# Stepwise mutation of a minibinder against the Korravirus head-to-tail adaptor

The surface covered by the binder lay along the helical N-terminal region of the Korravirus head-to-tail adaptor, where a strip of leucines and a tryptophan was bordered by charged side chains. The 85-residue starting design met it mainly through its second and third helices and the loop preceding them. All structures and outcomes below came from computational prediction, and binding was never measured.

Target sequence: MEDPRIEKLPRWARDKLRWLQQDLDEARTERDKLRSKQLGEPESPVYINNYREGVDTMLPKYGTVVFRVGPHERDVIRARINHNTGRLDLNGERQLMVLPVASNAAEVTLGDA

Starting binder sequence: GSNVYKFTIPADADADEIFELRSKILSVLDKSENLLVKPKFVKIVKKIIQILAETKDKDERKIIVEIATELLEEMGIPITIEFKD

Structure prediction before any mutation:
């Protein structure tokens, strides 16, 4: 950064401001990379929780998320927010099998074809 | 448009006043819903404040505050720092 105002500062301050600009450039680059991965609005109820990065990836509020739960392309469970009820709609290409595994947890898969 | 937070400090602010400014800026940053790399920006704010605290000349402080305001704007933090004369 060649800012003529910086030339009026003592060398220690100029050096620290240059390193700060580098830190800012790195932070902006990471933010822009993460922002380019965002597919929905910041407060979307649908998102990927990125524990390692500390920043979730927002998905479209009205979109459908598809989970493949078997080896074939039709072995999918489609998930979306039902905007009339606020509930999570799950739809499979065939019978859904719901297996409760705890009071607050279940596994969902597809029945045999 | 988004609101701009204005913070004023005396040109001869002491360390306590400068570190109080840090707390105000970090409070605005903490409330940002759209800051994707918040820990890195917290570190940058702390470095800006340290540079200001180490500067005693009022003319140099004016330059640092002008640059700091521009850096905060680049971070997406709508804060303006002004001297109170």

Each step mutated the running best, initially the starting design, and was compared with it. Mutations were carried forward only where stated.

1. With arginine in place of both Glu33 and Asn34, and valine in place of Thr55, the binder ranked about the same. Arg33 exchanged a like-charge approach to target Glu43 for a salt bridge and a backbone hydrogen bond with target Asp56. Binder Arg34 reached target Pro42, and the new valine rested against target Trp12. These added loop contacts brought no evident net benefit.

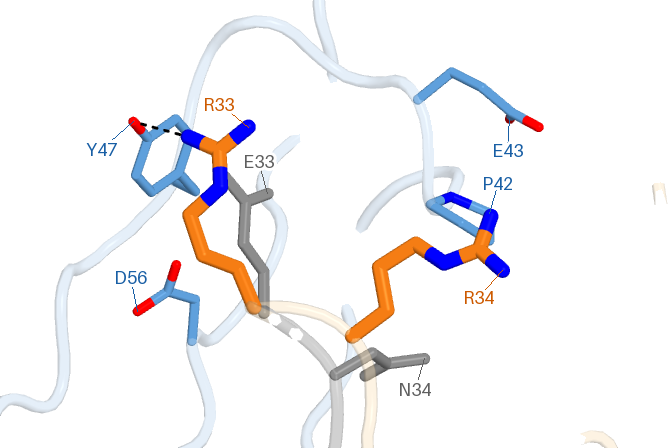
Arginine in place of Glu33 and Asn34 near target Pro42, Glu43 and Asp56, with the old binder overlaid on the new pose (old side chains gray, new orange, target residues blue). These views use one predicted model apiece and draw its polar contacts as dashes; some don't hold up in repeat predictions, and the text doesn't count them.

2. Predicted affinity fell sharply with aspartate in place of Lys40, glutamate in place of Ile63 and arginine in place of Glu74. Binder Lys40 had paired with target Glu30, and Glu74 with target Arg28, while Ile63 had lain against target Arg5, Lys8 and Leu9. The variant could not be placed reliably. Reversing two complementary charges and charging a nonpolar contact were plausible causes, but their effects could not be separated.

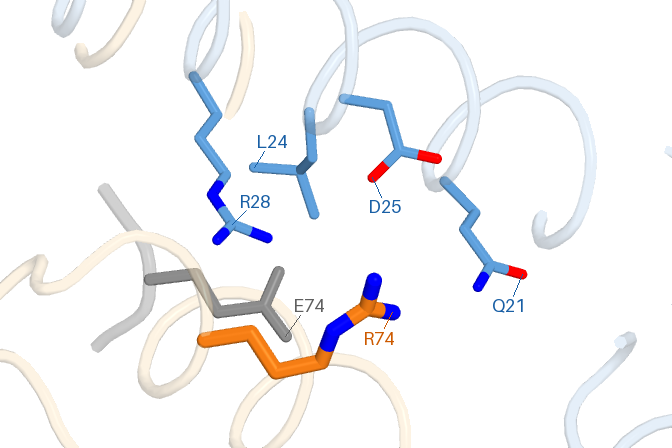
Arginine in place of Glu74, with target Gln21, Leu24, Asp25 and Arg28.

3. Leucine in place of Ile48 ranked higher and was carried forward. Both side chains contacted target Leu20 from the second helix. Elsewhere, binder Glu74 gained a hydrogen bond to target Gln21, while also approaching the like-charged Asp25. Leucine branches farther from the backbone and generally suits helices better than isoleucine, which may have improved the fit, although the local contacts did not explain the gain.

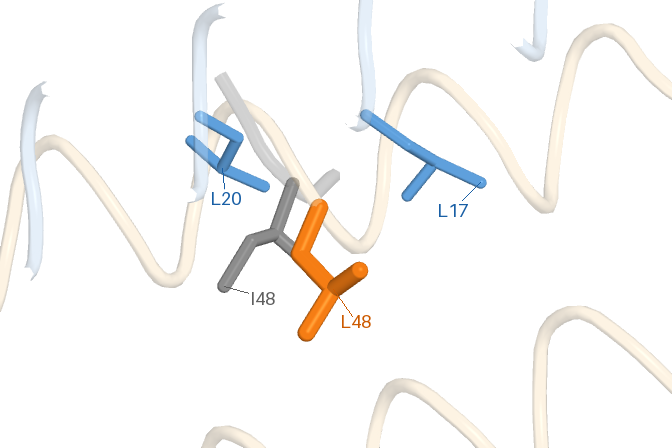
Leucine in place of Ile48, beside target Leu17 and Leu20.

4. Aspartate in place of Glu54, phenylalanine in place of Glu66 and isoleucine in place of Leu71 were together predicted to be tolerated. Asp54 stayed against target Trp12 but lost the salt bridge to Lys16. Target Arg5 lost its bridges to binder positions 66 and 70. In exchange, Phe66 covered target Asp3 and Arg5, and position 71 shifted from target Leu24 to Met1 and Leu20. New packing may have offset the lost charge pairs.

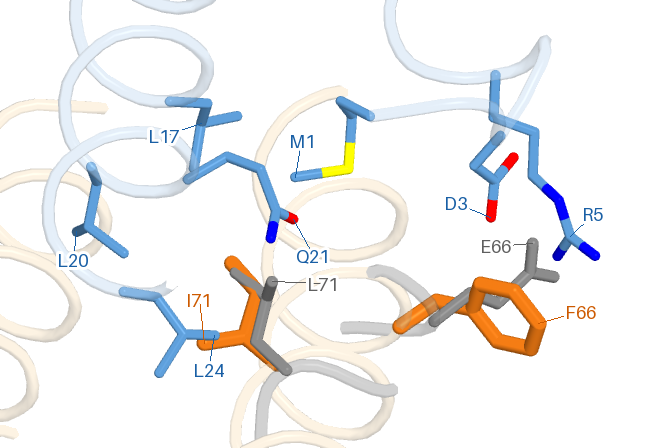
Isoleucine in place of Leu71 and phenylalanine in place of Glu66, with target Met1, Asp3, Arg5, Leu20 and Leu24.

5. Phenylalanine in place of Ile64 ranked far lower. The isoleucine had touched target Leu9, whereas the ring reached Lys16 and Leu17. Despite some contacts gained elsewhere, binder Lys47 and Leu48 both parted from target Leu20, and Ile51 from target Trp12. The ring was probably too bulky for this site and disturbed the seating of the neighbouring helix.

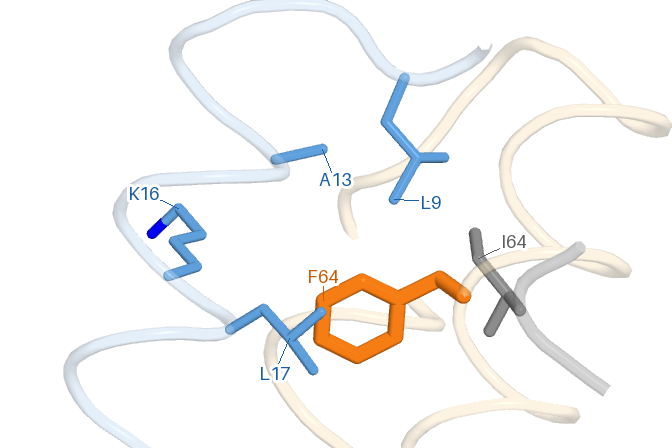
Phenylalanine in place of Ile64, among target Leu9, Ala13, Lys16 and Leu17.

6. Tyrosine in place of Lys40, aspartate in place of Thr55 and tryptophan in place of Glu70 were predicted to be severely damaging as a set. Lys40 and Glu70 had formed salt bridges with target Glu30 and Arg5, respectively, and Thr55 had grazed target Trp12. No dependable model of the complex emerged, so harm from the two large rings, or from a charge beside Trp12, remained conjecture.

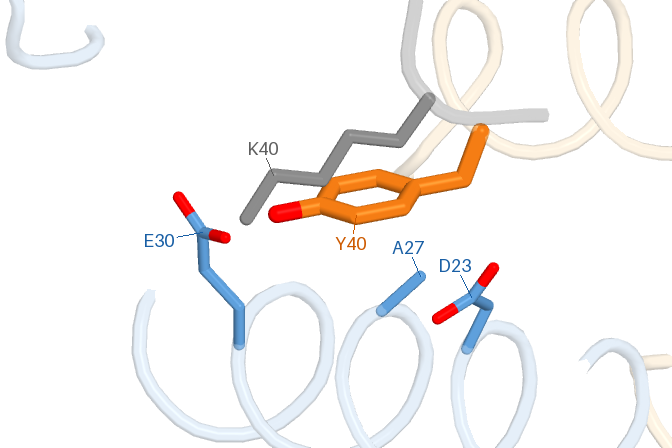
Tyrosine in place of Lys40, overlaid on the earlier design's pose, with target Asp23, Ala27 and Glu30.

7. Predicted affinity rose with alanine in place of Val37, valine in place of Ile63 and leucine in place of Ile67, and all three were retained. Ala37 kept target Glu30 and Arg31 but left Ala27, and Val63 kept target Arg5 and Leu9 but left Lys8. Leu67 touched target Ile6 as well as Leu17. Binder Phe41 moved from target Leu24 to Arg28, and Glu74 traded contacts with target Gln21 and Leu24 for a salt bridge to Arg31. The smaller side chains may have let the helices settle differently, but no single mutation could be credited.

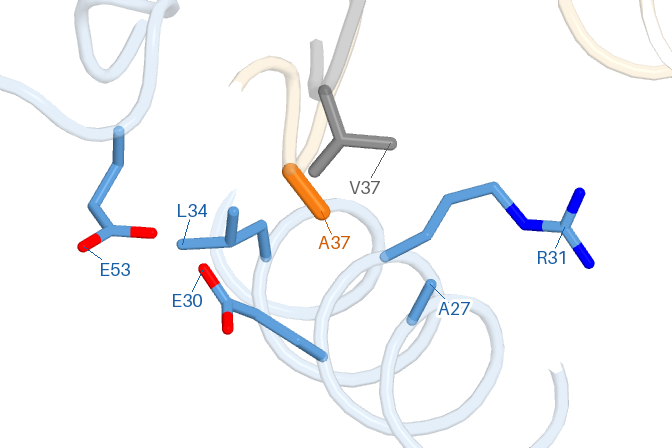
Alanine in place of Val37, near target Ala27, Glu30 and Arg31.

8. A variant with methionine in place of both Leu36 and Leu48, and histidine in place of Ile44, ranked lower. Met36 kept the leucine's partners and added target Gln38. However, His44 lost target Asp23, Met48 no longer held target Leu20, and binder Leu67 separated from target Leu17. Looser packing along the leucine strip seemed to outweigh the contacts gained.

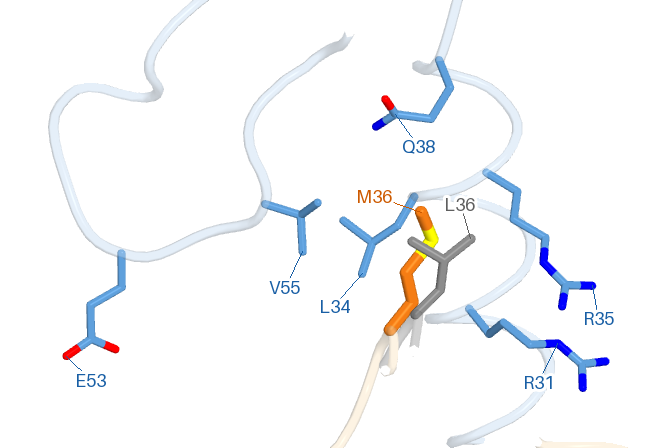
Methionine in place of Leu36, with target Arg31, Leu34, Arg35 and Gln38.

9. Aspartate in place of Glu54, this time alone, left predicted affinity essentially unchanged. The shorter acid preserved both the contact with target Trp12 and the salt bridge to Lys16, suggesting that either length could serve in this background.

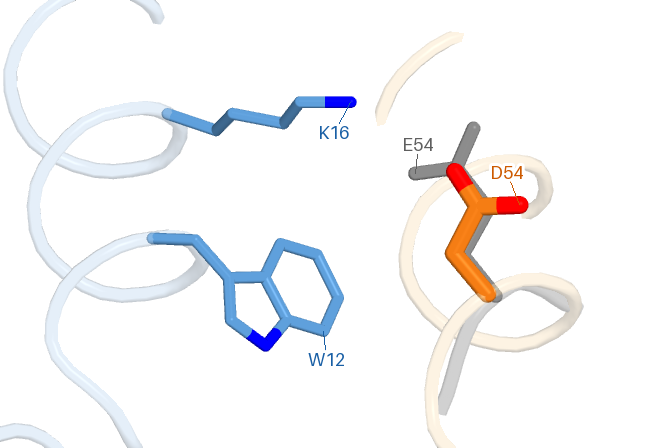
Aspartate in place of Glu54, beside target Trp12 and Lys16.

10. With methionine in place of Leu36 and proline in place of Lys47, predicted affinity fell steeply. Leu36 had nestled among target Arg31, Leu34, Arg35 and Val55, and Lys47 had lain on target Leu20 while pairing with Asp23. The new binding arrangement was too uncertain to interpret. Proline, which lacks the amide hydrogen needed within a helix, was the likelier cause, though it was not tested alone.

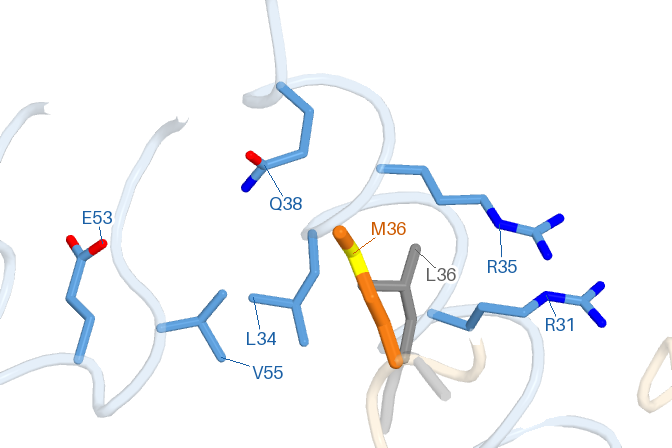
Methionine in place of Leu36, near target Arg31, Leu34, Arg35 and Val55.

11. The combination of glutamine in place of Leu36, leucine in place of Glu54 and isoleucine in place of Val63 ranked much lower. Gln36 retained target Arg31 and Leu34 but lost Arg35 and Val55. Leu54 touched target Trp12 but could not pair with Lys16, and Ile63 regained target Lys8. Because the Lys16 bridge had been lost without net cost in step 4, suspicion fell mainly on the polar residue at the loop's hydrophobic contact, without excluding the other mutations.

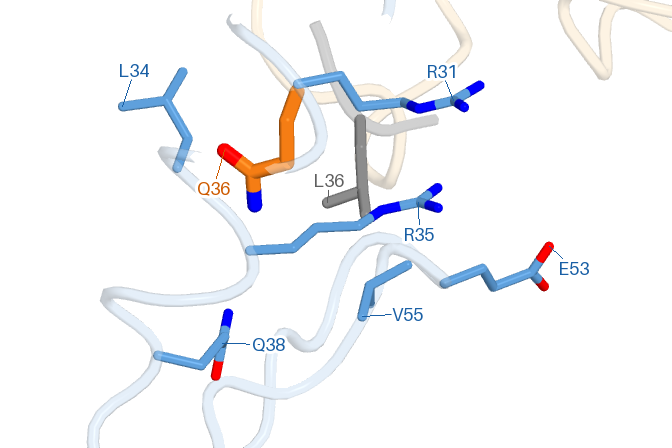
Glutamine in place of Leu36, with target Arg31, Leu34, Arg35 and Val55.

12. Histidine in place of Lys43 was predicted to be tolerated. The lysine had only brushed target Asp23, whereas the histidine formed a hydrogen bond to it. Such a bond competes with water at the rim of an interface, which could explain why the ranking hardly moved.

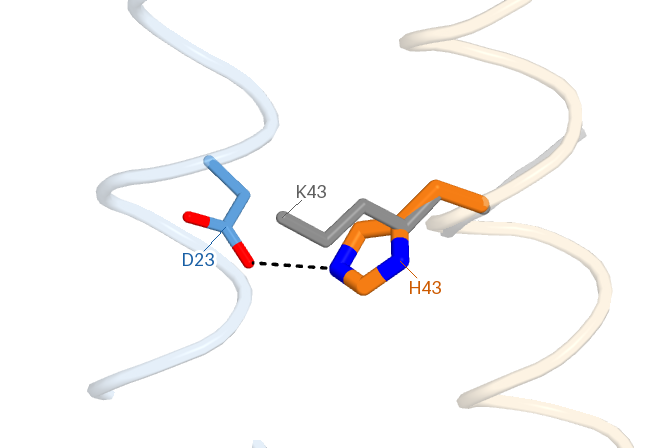
Histidine in place of Lys43, beside target Asp23.

13. Valine in place of Ile44 and leucine in place of Thr55 were predicted to be advantageous and entered the running best. Val44 kept target Leu20, Asp23 and Leu24, while Leu55 lay against target Pro10 and Trp12, where threonine had scarcely reached the tryptophan. Binder Lys43 gained a salt bridge to target Asp23, Lys40 reached target Glu26, and Ile64 met target Leu17. Better cover of the two rings and closer seating around the smaller valine could each have contributed.

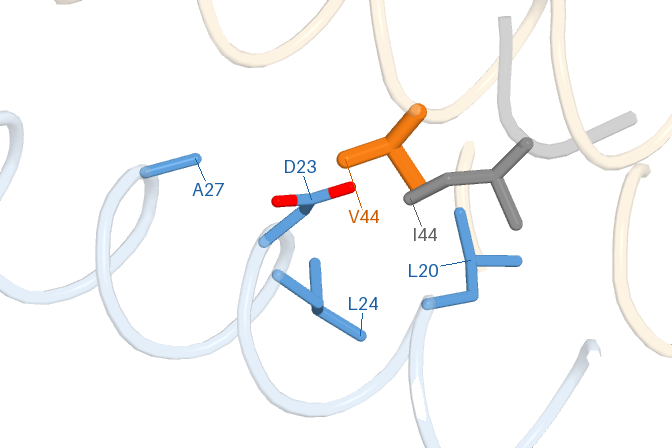
Valine in place of Ile44, among target Leu20, Asp23, Leu24 and Ala27.

14. The ranking held roughly steady with glutamate in place of Pro39, serine in place of Lys40 and aspartate in place of Glu66. Position 39 made no lasting target contact in either form. Ser40 stayed on target Ala27 and replaced the salt bridge to Glu30 with a hydrogen bond, while Asp66 almost lost touch with target Arg5. Neither original salt bridge therefore appeared essential.

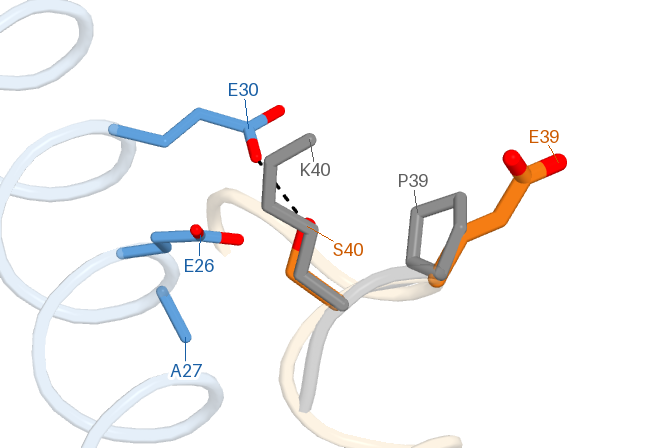
Serine in place of Lys40 and glutamate in place of Pro39, with target Glu26, Ala27 and Glu30.

15. Glycine in place of Glu54 and isoleucine in place of Leu71 made little difference to predicted affinity. Gly54 gave up the bridge to target Lys16 and most of the contact with Trp12, and either residue at position 71 only skimmed target Leu24. The glutamate seemed dispensable, perhaps because binder Leu55 also covered the tryptophan.

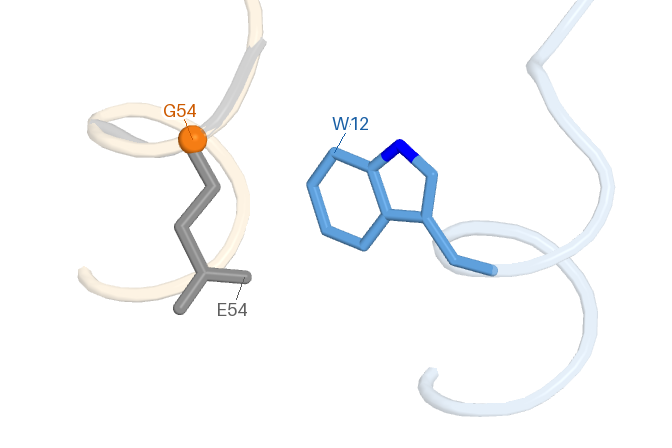
Glycine in place of Glu54 near target Trp12, with the old binder overlaid on the new pose.

16. Glycine in place of both Lys47 and Glu54 ranked about level with the running best. The salt bridges to target Asp23 and Lys16 disappeared, the glycines made only glancing contact with target Leu20 and Trp12, and binder Val44 also left Leu20. The contacts did not explain this tolerance. It did suggest that the fall in step 10 involved more than removal of the lysine side chain.

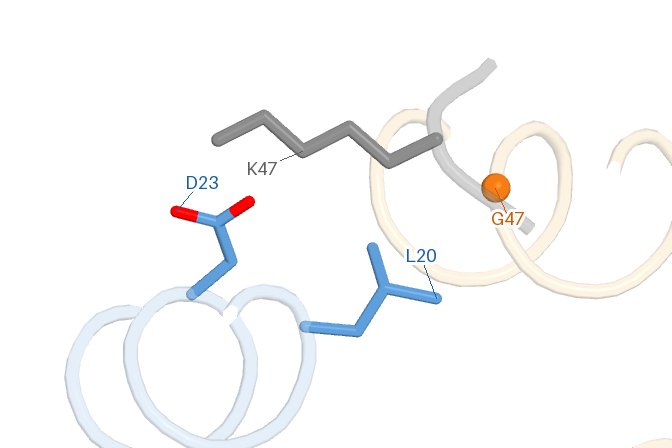
Glycine in place of Lys47, beside target Leu20 and Asp23.

The best design overall came from step 13 and ranked far higher than the start. It combined Leu48 from step 3, Ala37, Val63 and Leu67 from step 7, and Val44 and Leu55 from step 13, and its interface was predicted with confidence.

Final binder sequence: GSNVYKFTIPADADADEIFELRSKILSVLDKSENLLAKPKFVKVVKKLIQILAELKDKDERKVIVELATELLEEMGIPITIEFKD

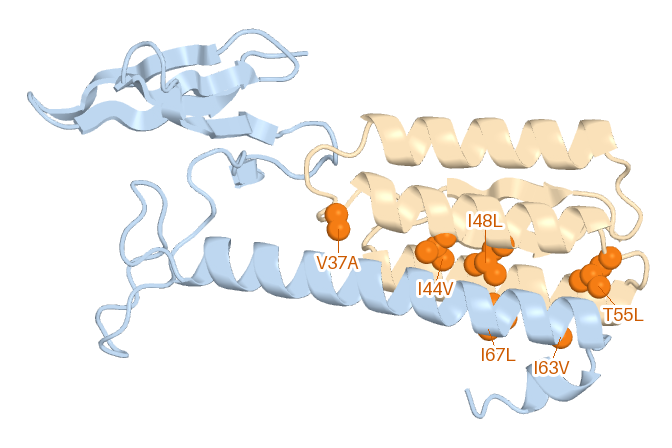
The final complex, with the target pale blue, the binder pale orange and side chains that differ from the start as orange spheres.

Taken together, the predictions favored small to medium aliphatic side chains along the target's hydrophobic strip. Binder Val44 and Leu48 met target Leu20, binder Ile51, Ile64 and Leu67 met target Leu17, and binder Val63 met target Leu9. A loop leucine covered each end, Leu36 near target Leu34 and Leu55 on target Pro10 and Trp12, while binder Ala37 and Phe41 adjoined target Arg31. Of the retained mutations, only Leu48 was assessed alone.

At the rim, the favored design placed Lys40, Lys43 and Lys47 opposite target Glu30 and Asp23, and glutamates opposite target Arg5, Lys16, Arg28 and Arg31. Smaller residues were nevertheless tolerated at binder positions 40, 47, 54 and 66, even at the cost of salt bridges. The predictions disfavored phenylalanine at binder position 64 most directly. Less certainly, because the mutations came in groups, they argued against charge reversal at 40 and 74, acids at 55 and 63, large rings at 40 and 70, glutamine at 36, histidine at 44 with methionine at 48, and proline within the second helix.